User: The target is a DUF559 domain-containing protein from Acidipropionibacterium virtanenii: MMRAHLAALGCPLPVLQFVLRDPDGRFVSRNDFGWPDWKVVAEYDGMGKYTTLLKPGETAADAIAREKAREADIRAQGYEFTRFMAQDLRKPEKAAARLMKLLRANGYRG

The starting binder is a nanobody: QVQLVESGGGSVQAGGSLRLSCAASGQTSGLINAGWFRQAPGKEREGVAALKVFSGSTYYADSVKGRFTVSLDNAKNTVYLQMNSLKPEDTALYYCAAVFLLAVGGGLFLLAQYWGQGTQVTVSA

Here is the predicted structure of the unmutated complex.
Amino acid sequence: MMRAHLAALGCPLPVLQFVLRDPDGRFVSRNDFGWPDWKVVAEYDGMGKYTTLLKPGETAADAIAREKAREADIRAQGYEFTRFMAQDLRKPEKAAARLMKLLRANGYRG
Amino acid sequence: QVQLVESGGGSVQAGGSLRLSCAASGQTSGLINAGWFRQAPGKEREGVAALKVFSGSTYYADSVKGRFTVSLDNAKNTVYLQMNSLKPEDTALYYCAAVFLLAVGGGLFLLAQYWGQGTQVTVSA
Repeated sequence: MMRAHLAALGCPLPVLQFVLRDPDGRFVSRNDFGWPDWKVVAEYDGMGKYTTLLKPGETAADAIAREKAREADIRAQGYEFTRFMAQDLRKPEKAAARLMKLLRANGYRG
Repeated sequence: QVQLVESGGGSVQAGGSLRLSCAASGQTSGLINAGWFRQAPGKEREGVAALKVFSGSTYYADSVKGRFTVSLDNAKNTVYLQMNSLKPEDTALYYCAAVFLLAVGGGLFLLAQYWGQGTQVTVSA
């Protein structure tokens, strides 16, 4: 049985199910985690690589294009985007350091 | 802590159906992802289906799309895998996995991934 932790050494708790909207209130994305005070969003993708599992009716090329477009839309709102993978649960200090770097680059002082 | 228990495995002839269940118990708040993996003898474990709780999005391996459906009953903390049109190559030990966000006080959190013990699915020609 595999167990993994993401130890958030000083990382603030995220907003779960964070919905990002553009200035007109239109939907942009829904992410597993959001830190809107510092314009960071994140996903956990540890159930498999993005291209291993596909949405119904989707090819691998479609999935790549979809994810590129979604990331671009997020960044157009001034947000940073990152992913946590299965190995990040095994080595949570690296994942926490990566997240903290993004938060601090955007003004987090904790 | 969280415990995952699979059930619903068994033997079936090709073309048949089975529904696997994965019941979560313990500290089950904070579920964010759930999914099913399988491992046939002599093969690497492979992903079969996954579900993101917050979006409701479902994801499938190409080999099972159109035949398998993953779903969640949040009230029962139970993840299902409906398997239709089963083939001999679907024979494997099927595992449930789930990921939880756990708040640990002081503004800290961790992610924890749990696995079930597995349930055997055998599909005869």

With each chain numbered sequentially, how does the binder sit?

Model: All structures and outcomes here are computed, not measured. The binder's CDR3 lays hydrophobic side chains against target L6, L9, L13, P14, L16, F33, W35 and L89. CDR1 meets target F33, Y44 and M47. CDR2 reaches target L16, Q17 and L53 to K55, and its K52 forms a salt bridge with target E43.

User: Binder F54 in CDR2 rests against target L16, Q17 and D32. Tell me what F54K does to affinity.

Model: Lowers it, the prediction says, so the starting design remains the current lead. The variant has no reliable placement. Lysine might pair with target D32, but losing a hydrophobic partner for L16 probably matters more.

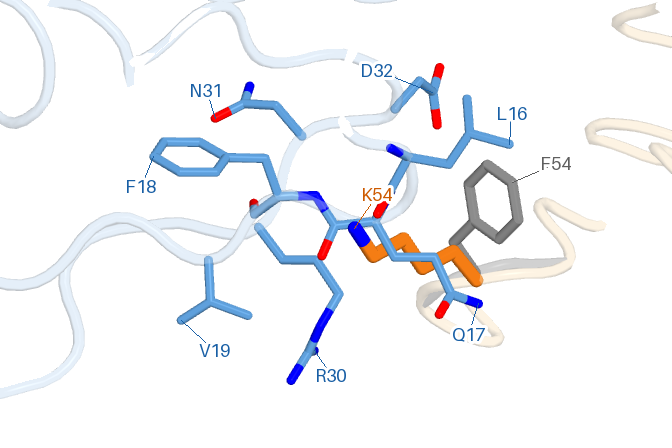
F54K overlaid on the earlier pose near target L16, Q17 and D32, with the old side chain gray, the new one orange and target residues blue. Here and below, any dashes link polar atoms that lie close in one sampled model; the text follows the consensus of the predictions, so the two can differ.

User: In CDR3, V99 touches target Y44, L101 touches target L16 and F33, F109 touches target L13, P14 and W35, and A112 has no steady partner. Should I expect V99I/L101F/F109L/A112K to leave binding intact, or change it?

Model: Expect a change for the worse. The pose becomes uncertain, and the blame cannot be divided among four simultaneous edits.

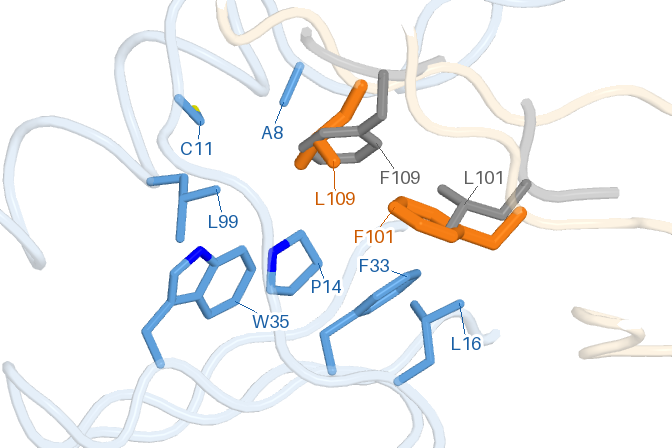
F109L and L101F near target P14, L16, F33 and W35.

User: Back at F54, beside target L16, Q17 and D32, tell me whether F54L binds better or worse than the current lead.

Model: Neither; predicted binding looks about equal, and F54 stays. Leucine keeps target L16 and Q17 but loses D32, while binder F109 picks up target P12. Taken with the lysine trial, this suggests the position needs hydrophobic bulk, not necessarily a ring.

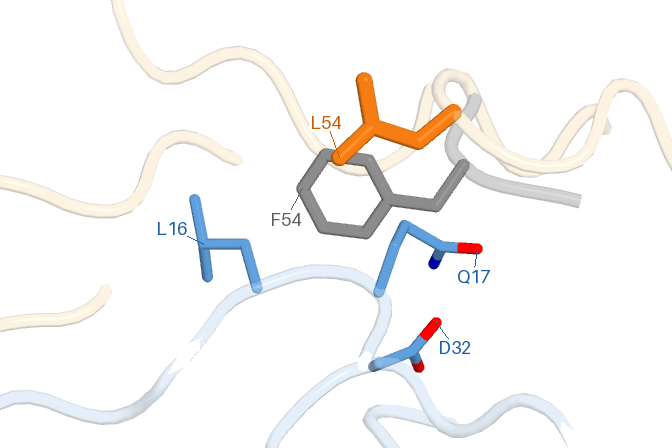
F54L beside target L16, Q17 and D32.

User: T58 in CDR2 just grazes target L54, K55 and P56. Does T58W favour binding or disfavour it?

Model: Disfavours it in the model, which finds no dependable pose. Tryptophan may be too large beside this target loop.

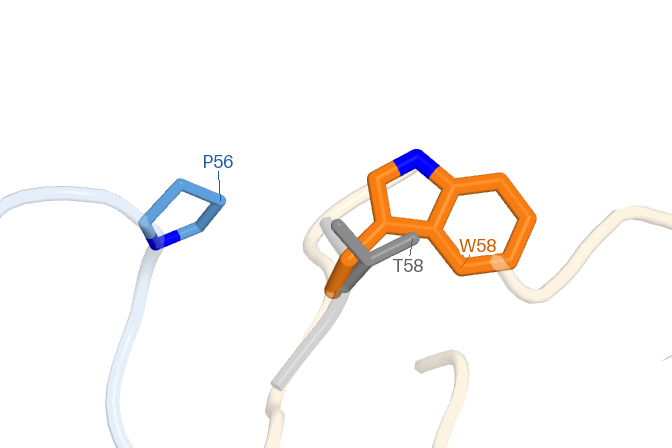
T58W overlaid on the earlier pose near target P56.

User: L111 in CDR3 sits against target F33 and L89. What does L111F do to affinity?

Model: Lowers the predicted affinity and leaves the placement unclear. Both side chains are hydrophobic, so shape is the likely problem: a rigid ring may not fit where branched leucine does.

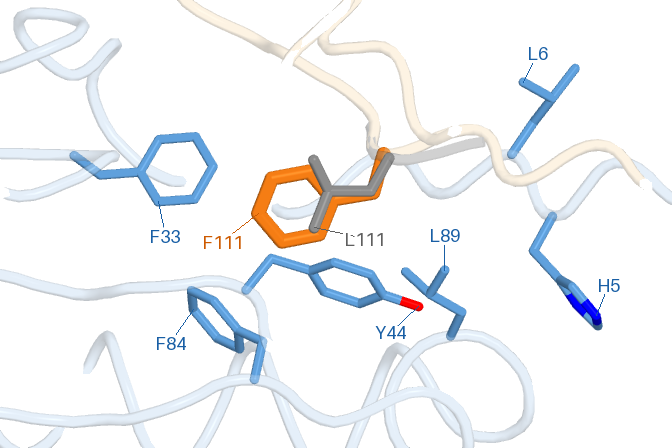
L111F among target L6, F33, Y44 and L89.

User: Binder S55 has no steady contact, while Q113 hydrogen-bonds to target Y44 and touches target L89. Should I expect S55W/Q113I to leave binding intact?

Model: No, it is predicted to change for the worse, with no trustworthy pose. Isoleucine cannot make glutamine's side-chain hydrogen bond, but the bulky tryptophan could equally be responsible.

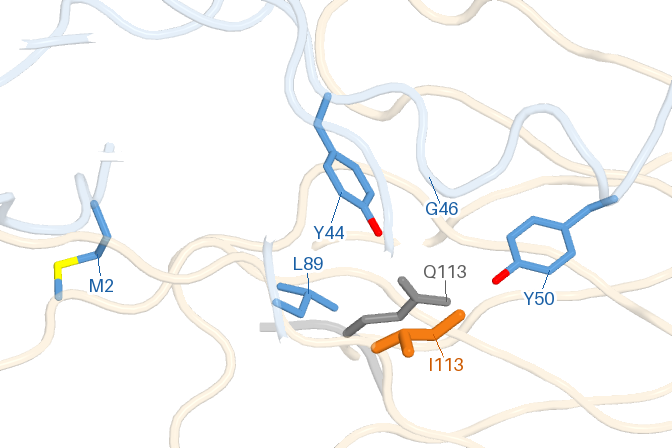
Q113I near target M2, Y44 and L89.

User: L101 contacts target L16 and F33. Is L101F alone better or worse than the current lead?

Model: Better, by prediction, and it becomes the current lead. The ring keeps both partners and adds target P14, apparently covering this hydrophobic patch more fully. The earlier four-edit setback therefore seems to involve its companions.

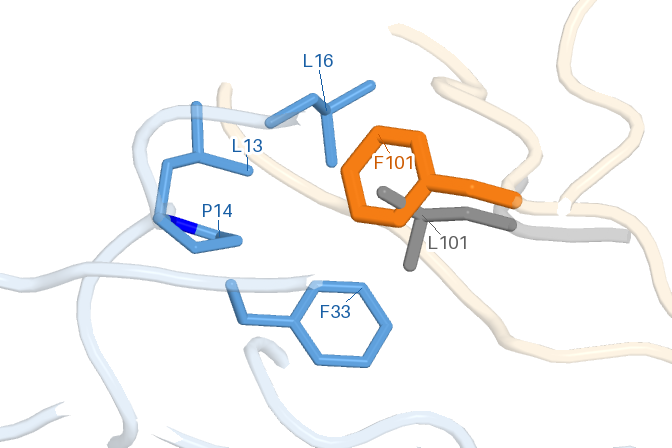
L101F beside target P14, L16 and F33.

User: In this lead, binder S55 brushes target R30. Does S55G favour binding or disfavour it?

Model: Disfavours it, as modelled, so it is not kept. G55 makes a backbone hydrogen bond to target K55, binder T58 makes one with target L54, and binder K52 and S57 reach target L53. However, binder Y59 loses target L53, L54 and K55. In this background, the new contacts seem a poor trade for the tyrosine's.

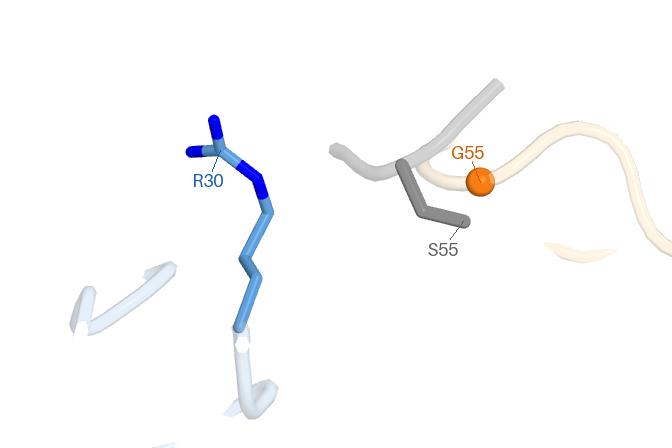
S55G near target R30.

User: G30 in CDR1 has no steady partner. Q113 now touches target M2 and L89, with hydrogen bonds to target Y44 and the M2 backbone. Tell me what G30D/Q113E does to affinity.

Model: Lowers it sharply in the prediction, and the binder finds no convincing position. Two negative charges arrive together, so neither can be singled out.

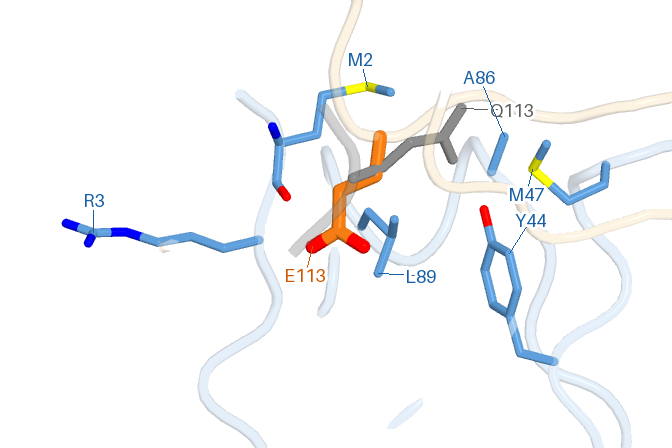
Q113E overlaid on the earlier pose near target M2, R3, Y44 and L89.

User: Y114 in CDR3 lies against target M1. Should I expect Y114A to leave binding intact, or change it?

Model: Expect a large change for the worse, with the pose left unresolved. Alanine removes the ring that meets the target's N-terminus and may also support the base of CDR3.

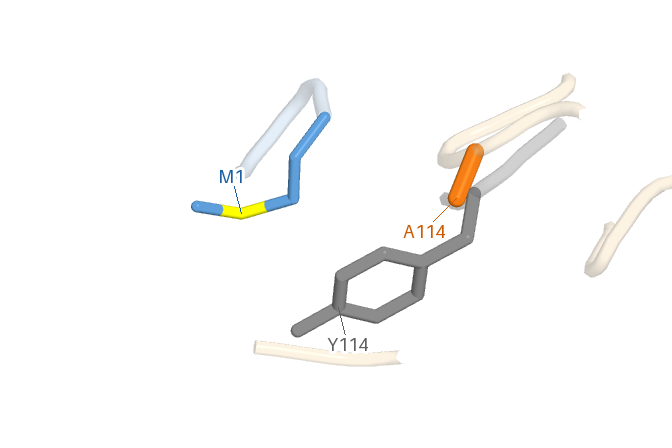
Y114A overlaid on the earlier pose near target M1.

User: Binder A98 only skims target M47. Is A98G better or worse than the current lead?

Model: Far worse, by prediction, and no clear pose emerges. So faint a contact hardly explains that. Glycine may loosen the start of CDR3.

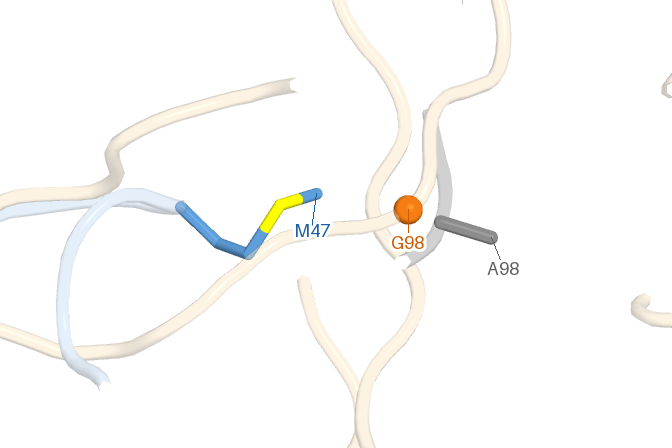
A98G overlaid on the earlier pose near target M47.

User: Binder G35 grazes target M47, S55 grazes target R30, V104 has no steady partner, and Q113 engages target M2, Y44 and L89. Does G35I/S55G/V104L/Q113E favour binding or disfavour it?

Model: Favours it in the model, and all four edits enter the current lead. I35 meets target G46, binder F37 moves from target M47 to Y50, and binder Y59 gains target M47. G55 still brushes target R30, L104 remains free, and E113 trades its hydrogen bonds for light contacts. Isoleucine may fill a gap, but no edit is isolated. S55G and Q113E both appeared in weaker variants, so context seems to matter.

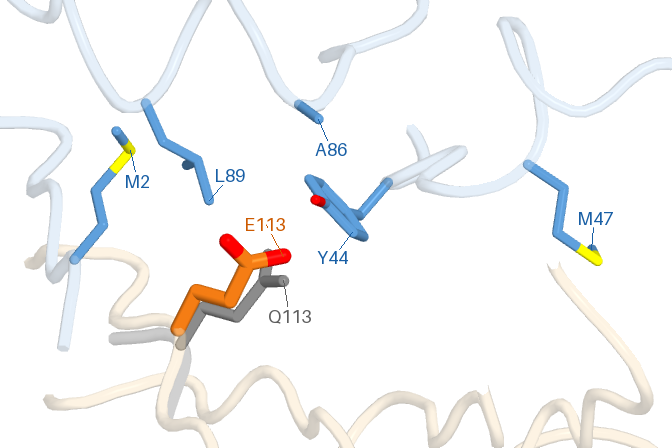
Q113E near target M2, Y44 and L89.

User: Binder G30 still lacks a partner, and L108 in CDR3 touches target L9. What does G30D/L108G do to affinity?

Model: Raises the predicted affinity, and both edits join the current lead. D30 touches target L16, and G108 forms a backbone hydrogen bond with target C11. Binder A103 takes over target L13 from F109, which gains target C11 and L99. Binder L110 loses target L6, and L111 loses target L89. Glycine may let the two backbones approach, though the pair shares the credit.

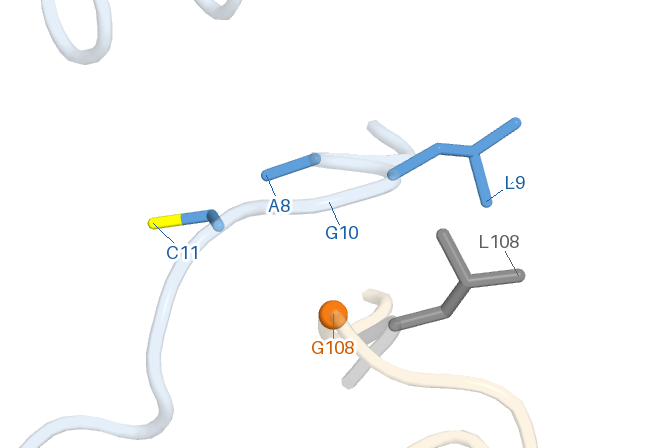
L108G beside target A8, L9, G10 and C11.

User: Binder Y114 now covers target M1 and M2. Should I expect Y114P to leave binding intact?

Model: No, expect it to become much worse. Proline only brushes those methionines. Binder N33 loses target Y44, F54 loses target D32 and E113 loses target L89, despite gains elsewhere that include the salt bridge from binder K52 to target E43. As with alanine, the missing ring is a plausible cause, and proline also constrains the backbone.

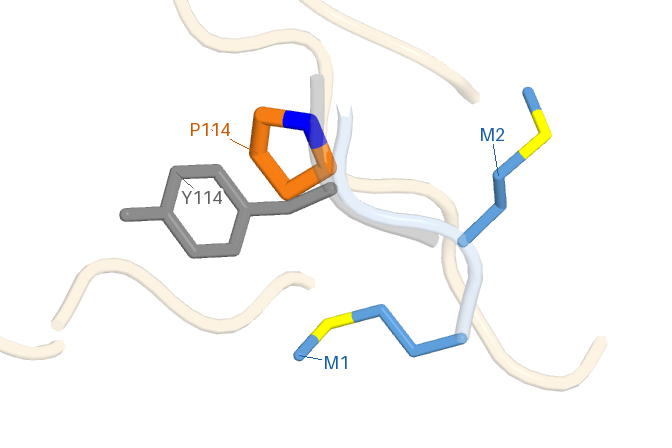
Y114P beside target M1 and M2.

User: Four binder residues make only light contact: I32 with target D32, F33 and Y44, L104 with target L9, G107 with target L9 to C11, and A112 with target M2, A4 and H5. Is I32R/L104A/G107Y/A112G better or worse than the current lead?

Model: Far worse, the prediction says. R32 forms a salt bridge with target D32 and a hydrogen bond to the target Y44 backbone, while the other three make little or no contact. The pose shifts, and although some CDR3 contacts appear, binder D30, N33 and A50 lose target L16, Y44 and M47 respectively. The salt bridge apparently cannot offset the rearrangement, whichever edit causes it.

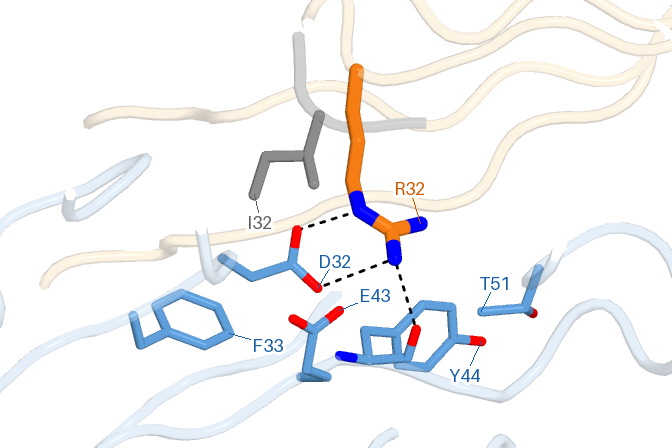
I32R near target D32, F33, E43 and Y44.

User: Binder F109 nestles among target A8, C11, P14, W35 and L99, with a backbone hydrogen bond to A8. Does F109Y favour binding or disfavour it?

Model: Disfavours it, as computed, so F109 stays. Tyrosine lies against target L6, A7 and P12 to P14, hydrogen-bonding to the P12 backbone, but leaves W35 and L99. The bond from binder G108 to target C11 also disappears. The hydroxyl probably suits this nonpolar pocket poorly and redirects the ring.

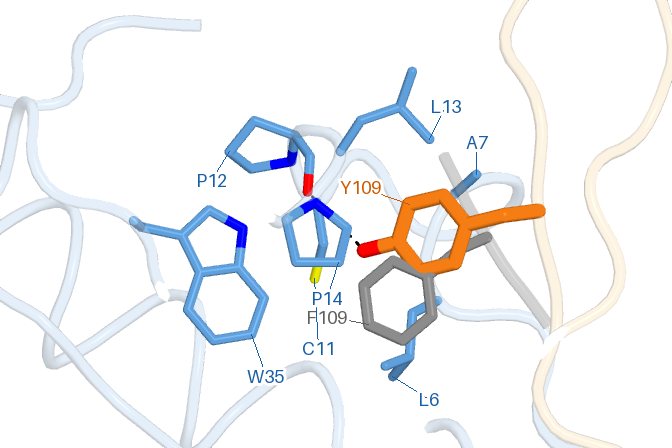
F109Y near target L6, P12, P14 and W35.

User: L102 in CDR3 has no steady target contact. Tell me what L102F does to affinity.

Model: Raises it in the prediction, making this the current lead. F102 has no steady contact either. Binder K52 regains its salt bridge with target E43, and binder E113 loses target L89. The contacts do not really explain the gain; an effect on loop shape is possible.

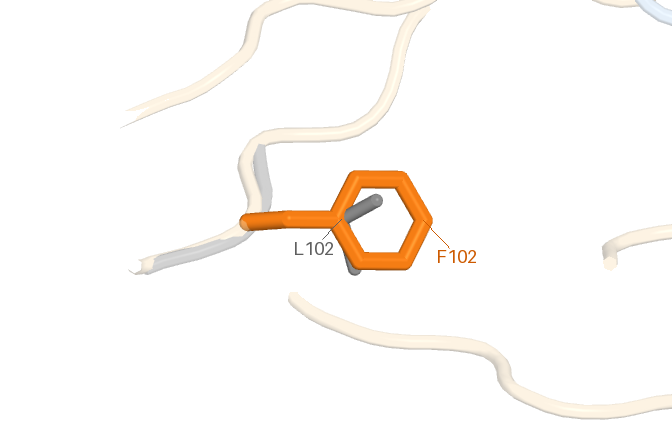
L102F, with no target residue close enough to be drawn.

User: Which design is best overall?

Model: The one carrying G30D/G35I/S55G/L101F/L102F/V104L/L108G/Q113E, which has a confidently modelled interface and is predicted to bind far better than the start: QVQLVESGGGSVQAGGSLRLSCAASGQTSDLINAIWFRQAPGKEREGVAALKVFGGSTYYADSVKGRFTVSLDNAKNTVYLQMNSLKPEDTALYYCAAVFFFALGGGGFLLAEYWGQGTQVTVSA

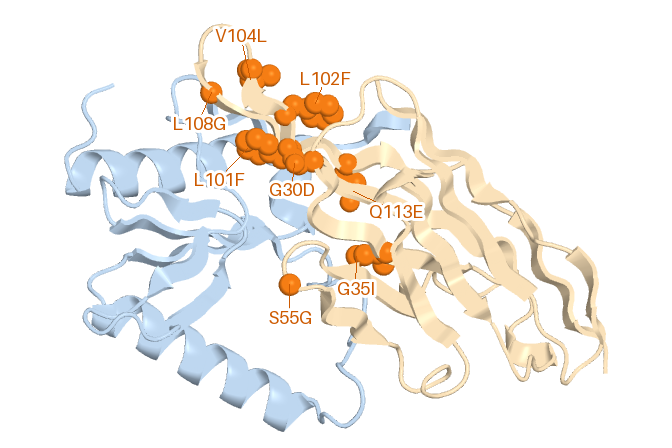
The whole final complex, with the target pale blue, the binder pale orange and side chains that differ from the start as orange spheres.

User: What does this target want from a binder?

Model: The predictions favour a hydrophobic CDR3 that also pairs backbones with the target's N-terminal stretch. Binder G108, F109, L111, E113 and W115 make backbone hydrogen bonds along target M1 to C11. Phenylalanine suits binder 101, over target P14, L16 and F33, and binder 109, beside target W35 and L99. The models also prefer leucine at 111, tyrosine at 114, alanine at 98 and, probably indirectly, phenylalanine at 102.

Outside CDR3, they favour phenylalanine or leucine at binder 54 against target L16, with binder I32, N33, I35 and Y59 covering target Y44, M47 and the L53 to K55 loop. Salt bridges join binder K52 to target E43 and binder E113 to target R90, though neither is tested alone.

The predictions argue against lysine at binder 54, tryptophan at 58, glycine at 98, a hydroxyl on the ring at 109, phenylalanine at 111, and alanine or proline at 114. Binder D30, G55 and E113 appear in both stronger and weaker variants, so they are favoured only alongside the edits that accompany them here.